Mutating an antibody against a HicA toxin

The target is a HicA family toxin from a type II toxin-antitoxin system.

Target sequence: MKPPLLSGNEIIHAFLRAGYIKVGQRGSHVKLFLPAEQITLVVPNHREVDRWTLKGILKDAGIPVEKFIQLLK

Starting antibody Fv, numbered sequentially along each chain: VH: QVQLVQSGAEVKKPGASVKVSCKASGYTDTGLIIHWVRQAPGQGLEWIGKIDTVFGIPHFNQKFEDRATLTVDRSTSTVYMELSSLRSEDTAVYYCAKSVNGALDYWGQGTTVTVSS VL: DIQMTQSPSSLSASVGDRVTITCRTSGNIKKGLAWYQQKPGKAPKLLIYNADKLADAVPSRFSGSGSGTDYTLTISSLQPEDFATYYCQHSNVYSGTFGGGTKVEIK

All structures and binding outcomes here are computer predictions, not measurements.

Q: Do heavy-chain V54->W, S99->I and G102->M together improve binding?

A: No, predicted binding is worse. Originally V54 rests against target R17 and A18, S99 hydrogen-bonds to target A36 and E37, and G102 bonds backbone to backbone with A36. The bulkier variant cannot be placed reliably, and no single mutation can be blamed.

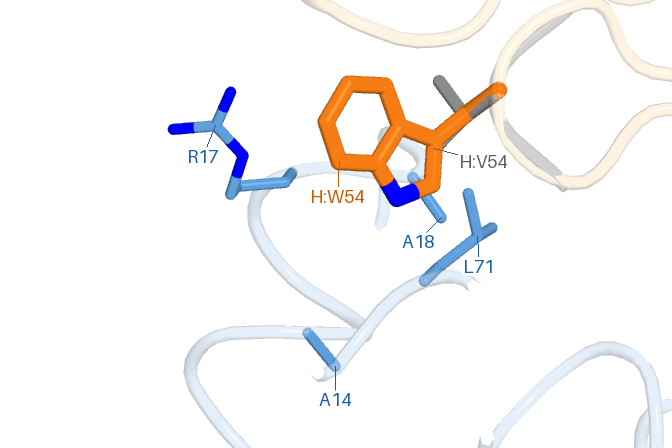
Heavy-chain V54->W near target A14, R17, A18 and L71, with the old side chain gray, the new one orange and target residues blue. In every panel, a dashed line is a polar contact in that particular model; the discussion ignores those that don't recur across predictions.

Q: Is heavy-chain G102->L alone affinity-enhancing, affinity-reducing or neutral?

A: Affinity-reducing, by prediction. Glycine, which has no side chain, brings this part of CDR-H3 right up to the backbone of target A36. Leucine may crowd that approach, though its pose is too uncertain to tell.

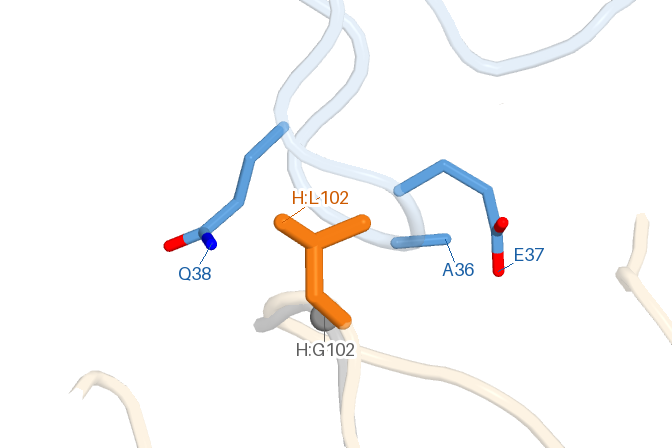
Heavy-chain G102->L laid onto the earlier pose, beside target A36, E37 and Q38.

Q: What do heavy-chain S99->T and G102->P do to affinity?

A: They are predicted to lower it. Threonine keeps a hydroxyl but adds a methyl beside target A36 and E37, while proline restricts the backbone and removes its NH. Either could upset the hydrogen bonding, but no dependable pose emerges.

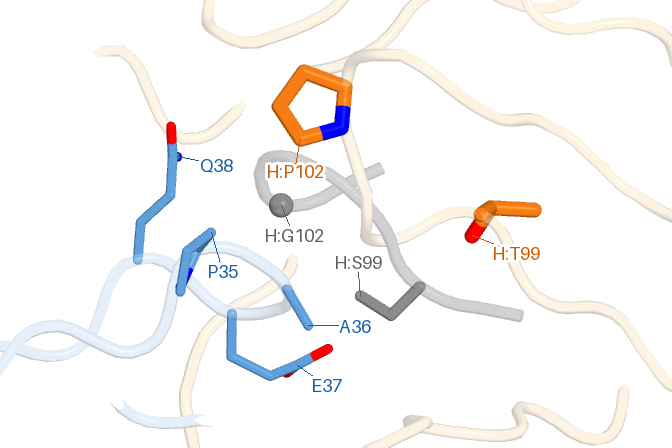
Heavy-chain G102->P and S99->T laid onto the earlier pose, near target P35 to Q38.

Q: Does the variant with heavy-chain G102->L and D105->Y show enhanced affinity over the running best?

A: No, predicted affinity is greatly diminished. D105 has no stable contact with the target, and the variant's placement is uncertain. The drop exceeds that for leucine alone, so tyrosine may add harm, perhaps by disturbing the base of CDR-H3.

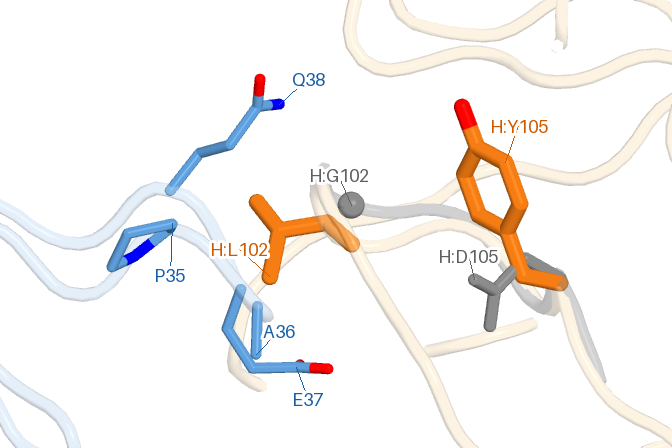
Heavy-chain G102->L and D105->Y laid onto the earlier pose, near target P35 to Q38.

Q: Is complex formation favoured or disfavoured by heavy-chain I57->Y?

A: Favoured in the prediction, and this becomes the running best. In CDR-H2, isoleucine lies against target I63, P64 and K67, while tyrosine meets only P64 and K67. Its flat ring may suit the proline and the lysine's hydrocarbon stem better. Elsewhere, the backbone of heavy-chain N101 gains a hydrogen bond to target Q38.

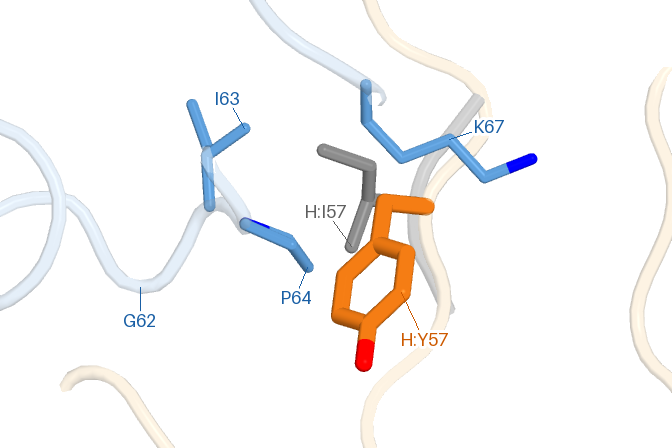
Heavy-chain I57->Y beside target G62, I63, P64 and K67.

Q: Are heavy-chain G56->E and G102->L together likely to harm binding?

A: Yes, they are predicted to be harmful. E56 grazes target K67, where glycine had no lasting contact. L102 keeps the backbone bond to target A36 and presses against E37 and Q38. Heavy-chain N101 gains a backbone bond to A36 but loses its bond to Q38, and heavy-chain H35 loses its bond to E37. Leucine seems to add contact at the expense of polar pairings.

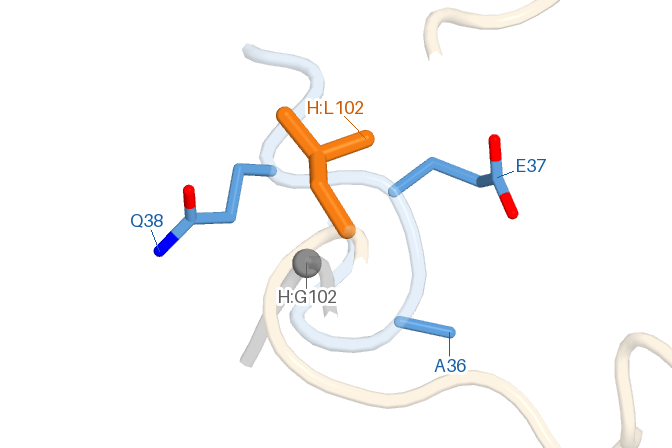
Heavy-chain G102->L beside target A36, E37 and Q38.

Q: Does heavy-chain G102->L by itself improve binding now that Y57 is present?

A: No, predicted binding is far worse. The backbone bond to target A36 gives way to an unresolved pose. The larger drop without E56 hints that leucine was the previous round's liability.

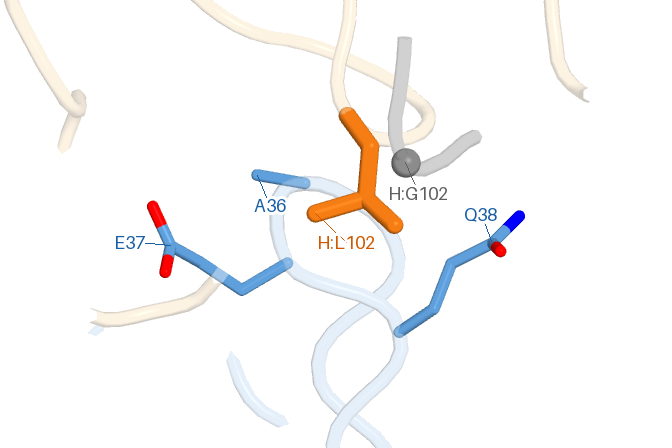
Heavy-chain G102->L with target A36, E37 and Q38.

Q: How would you categorise the effect of heavy-chain T30->A on affinity?

A: Roughly neutral in the prediction, so it is not carried forward. Neither threonine nor alanine at this CDR-H1 position holds a contact with the target, so there is probably little to gain or lose.

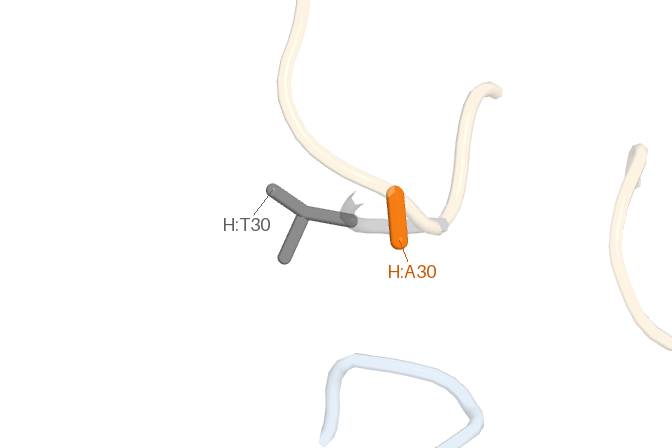
Heavy-chain T30->A, with no target residue close enough to draw.

Q: What do heavy-chain S99->Y and light-chain N50->T do to affinity?

A: They lower predicted affinity sharply. S99 hydrogen-bonds to target A36 and E37, and N50, in CDR-L2, to target Q38. Tyrosine may be too large and threonine too short to preserve those bonds, but the pose is unreliable and their effects cannot be separated.

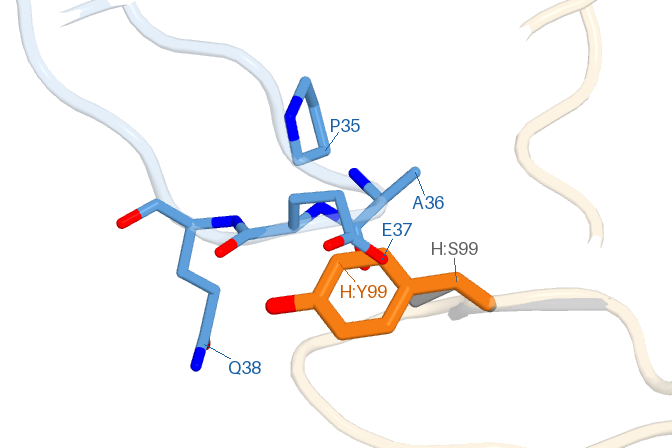
Heavy-chain S99->Y laid onto the earlier pose, near target P35 to Q38.

Q: Does the variant with heavy-chain V54->S, G56->E and N101->M show enhanced affinity?

A: Yes, predicted affinity is enhanced, and all three are kept. V54 touched target A18 and L71; serine stays against A18 and hydrogen-bonds to its backbone. E56 brushes target K67. M101 keeps the backbone bonds to target P35 and Q38, adds one to A36, and lies along P35 and Q38. A flexible, nonpolar side chain plausibly suits that surface, though the credit belongs to the set.

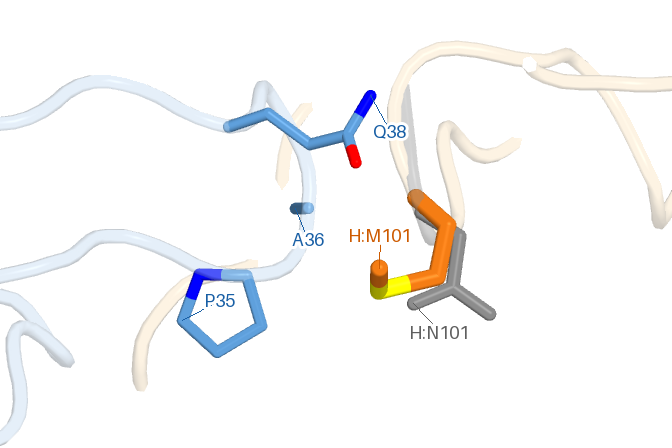
Heavy-chain N101->M beside target P35, A36 and Q38.

Q: Do heavy-chain T30->A and light-chain V93->K favour or disfavour complex formation?

A: They are predicted to favour it, and both join the running best. Position 30 skims target R17, A18 and G19 before and after. In CDR-L3, lysine retains valine's contact with target I39, reaches D60, and hydrogen-bonds to the backbone of K59 and D60. These residues end a helix, where a positive charge is often welcome.

Heavy-chain Y57 also picks up target I63, while heavy-chain S54 loses its bond to A18 and light-chain Y94 lets go of K59 and G62. T30->A was neutral earlier, so lysine is the likelier contributor, though it is not tested alone.

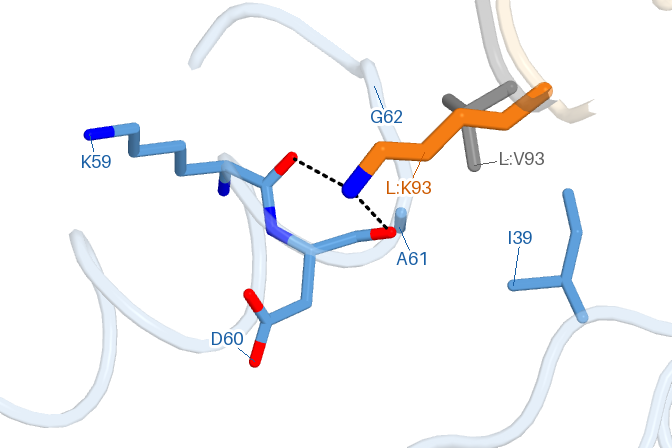
Light-chain V93->K near target I39, K59, D60, A61 and G62.

Q: Is light-chain N50->S likely to be harmful to binding?

A: Yes, the prediction is harmful. Asparagine hydrogen-bonds to target Q38, whereas serine only just reaches it. Being polar is apparently not enough without the length of the amide side chain.

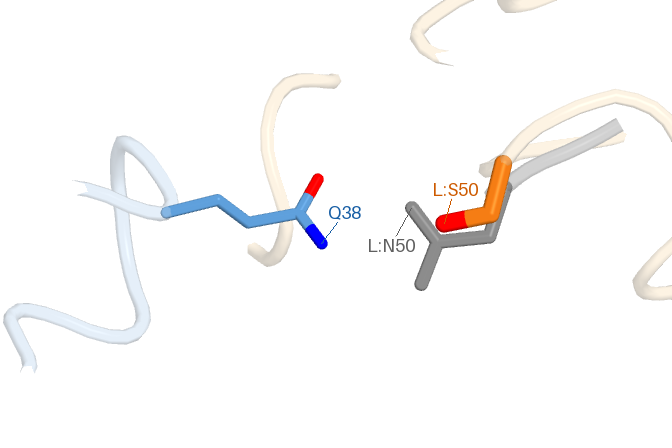
Light-chain N50->S beside target Q38.

Q: Does heavy-chain G31->L improve binding?

A: No, predicted binding is much worse. Glycine's backbone bond to target A18 is replaced by leucine contacts with target G19 and L34. Heavy-chain Y57 also loses contact with target I63, and heavy-chain S99 its snug fit against A36. The added bulk may nudge the antibody out of position.

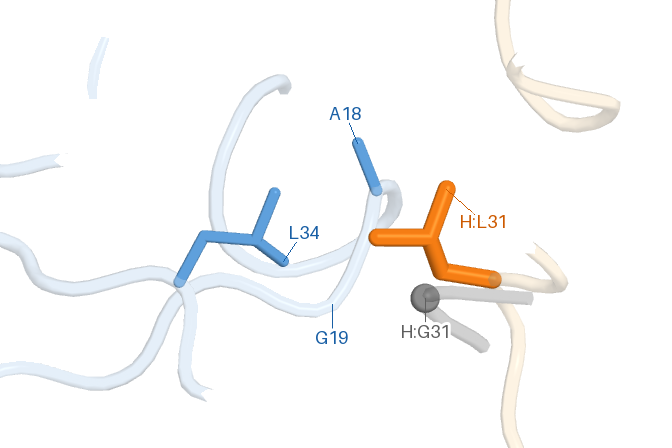
Heavy-chain G31->L near target A18, G19 and L34.

Q: Is heavy-chain S99->Y alone affinity-enhancing, affinity-reducing or neutral?

A: Strongly affinity-reducing, by prediction. Serine fits against target A36 and bonds to both its backbone and E37, while the tyrosine variant finds no trustworthy placement. Every variant with a larger residue here has fared worse, which suggests a tight space, although only tyrosine is tested alone.

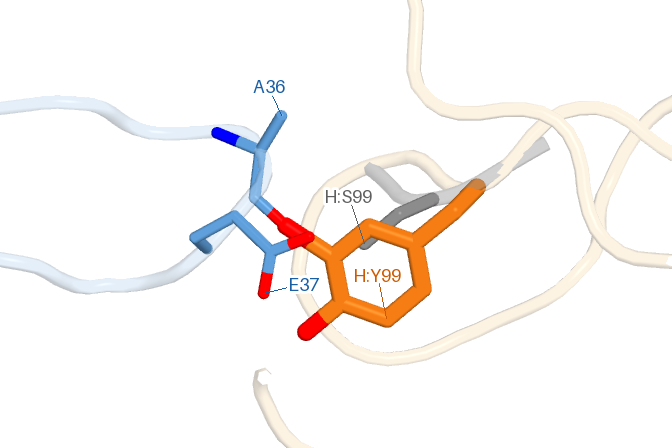
Heavy-chain S99->Y beside target A36 and E37.

Q: What does heavy-chain D52->W do to affinity?

A: It greatly lowers predicted affinity. Aspartate only grazes target I63, and tryptophan settles against both I39 and I63. However, heavy-chain G31 loses its bond to target A18, F55 its contact with target F15, and Y57 its contact with I63. The large ring seems to displace its neighbours.

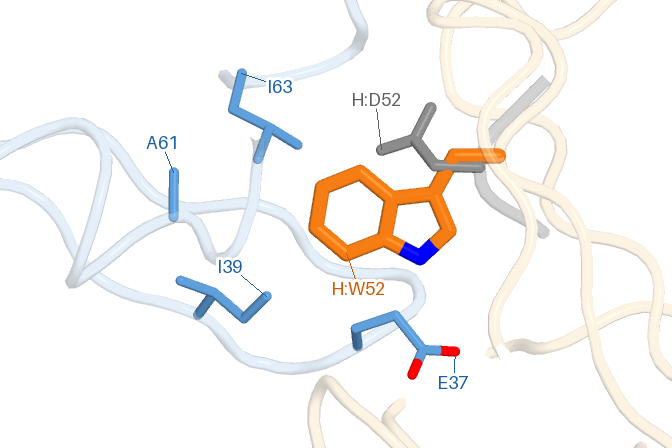
Heavy-chain D52->W near target E37, I39, A61 and I63.

Q: Does the heavy-chain P58->A variant show enhanced affinity over the running best?

A: Yes, predicted affinity is enhanced, and the mutation is kept. Neither residue has a persistent target contact, but the backbone of heavy-chain E56 gains a hydrogen bond to target K67. Removing the rigid proline may let CDR-H2 settle more comfortably.

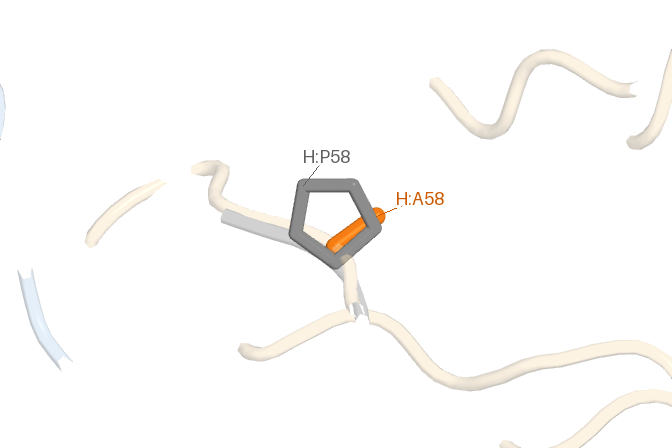
Heavy-chain P58->A, with no target residue near enough to show.

Q: Is complex formation favoured or disfavoured by heavy-chain G102->L on this background?

A: Disfavoured in the prediction. Leucine keeps the backbone bond to target A36 and leans on E37 and Q38, but heavy-chain H35 again loses its bond to E37. Heavy-chain H59 also loses its bond to target G62, and Y57 its contact with I63. Crowding around E37 remains a plausible cause.

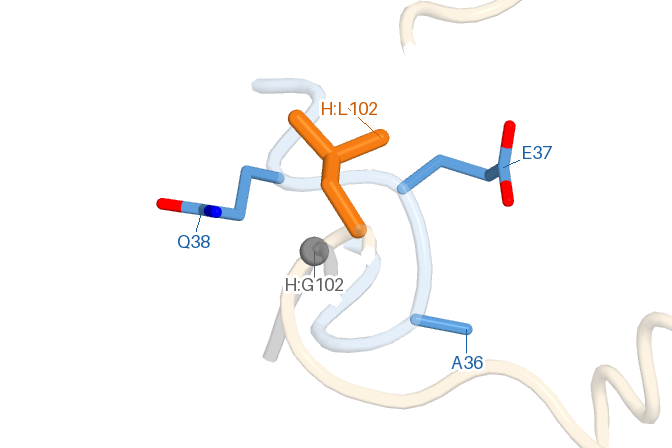
Heavy-chain G102->L next to target A36, E37 and Q38.

The best design overall comes from the P58->A round and is predicted to bind far better than the start, with a confidently modelled interface. It carries heavy-chain T30->A, V54->S, G56->E, I57->Y, P58->A and N101->M, plus light-chain V93->K.

Final sequence: VH: QVQLVQSGAEVKKPGASVKVSCKASGYTDAGLIIHWVRQAPGQGLEWIGKIDTSFEYAHFNQKFEDRATLTVDRSTSTVYMELSSLRSEDTAVYYCAKSVMGALDYWGQGTTVTVSS VL: DIQMTQSPSSLSASVGDRVTITCRTSGNIKKGLAWYQQKPGKAPKLLIYNADKLADAVPSRFSGSGSGTDYTLTISSLQPEDFATYYCQHSNKYSGTFGGGTKVEIK

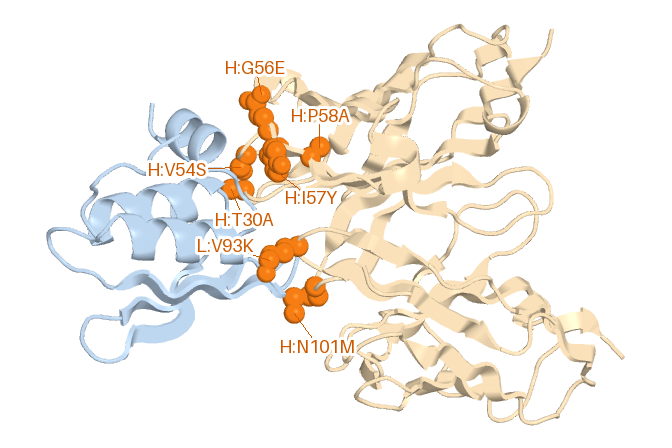
The final complex, with the target pale blue, the antibody pale orange and side chains that differ from the start as orange spheres.

So what does this target want? Around target P35 to Q38, the predictions favour a close, polar fit. Target E37 takes a salt bridge from heavy-chain K50 and hydrogen bonds from H35 and the small S99, with I33 alongside. Heavy-chain G102 and M101 bond through their backbones, with methionine also covering target P35 and Q38, and light-chain N50 supplies an amide for Q38.

On the target's more hydrophobic patch, the predictions favour aromatics: heavy-chain F55 against target F15, A18, I63, F68 and L71, and Y57 against I63, P64 and K67. Nearby, heavy-chain H59 bonds to the backbone of target G62, and alanine is preferred to proline at heavy-chain 58. A long, positive side chain at light-chain 93 appears to suit target I39 and D60.

The predictions argue against bulk at heavy-chain 31, 52, 99 and 102, and against shortening light-chain N50. Extra hydrophobic contact tends not to pay when it costs existing hydrogen bonds.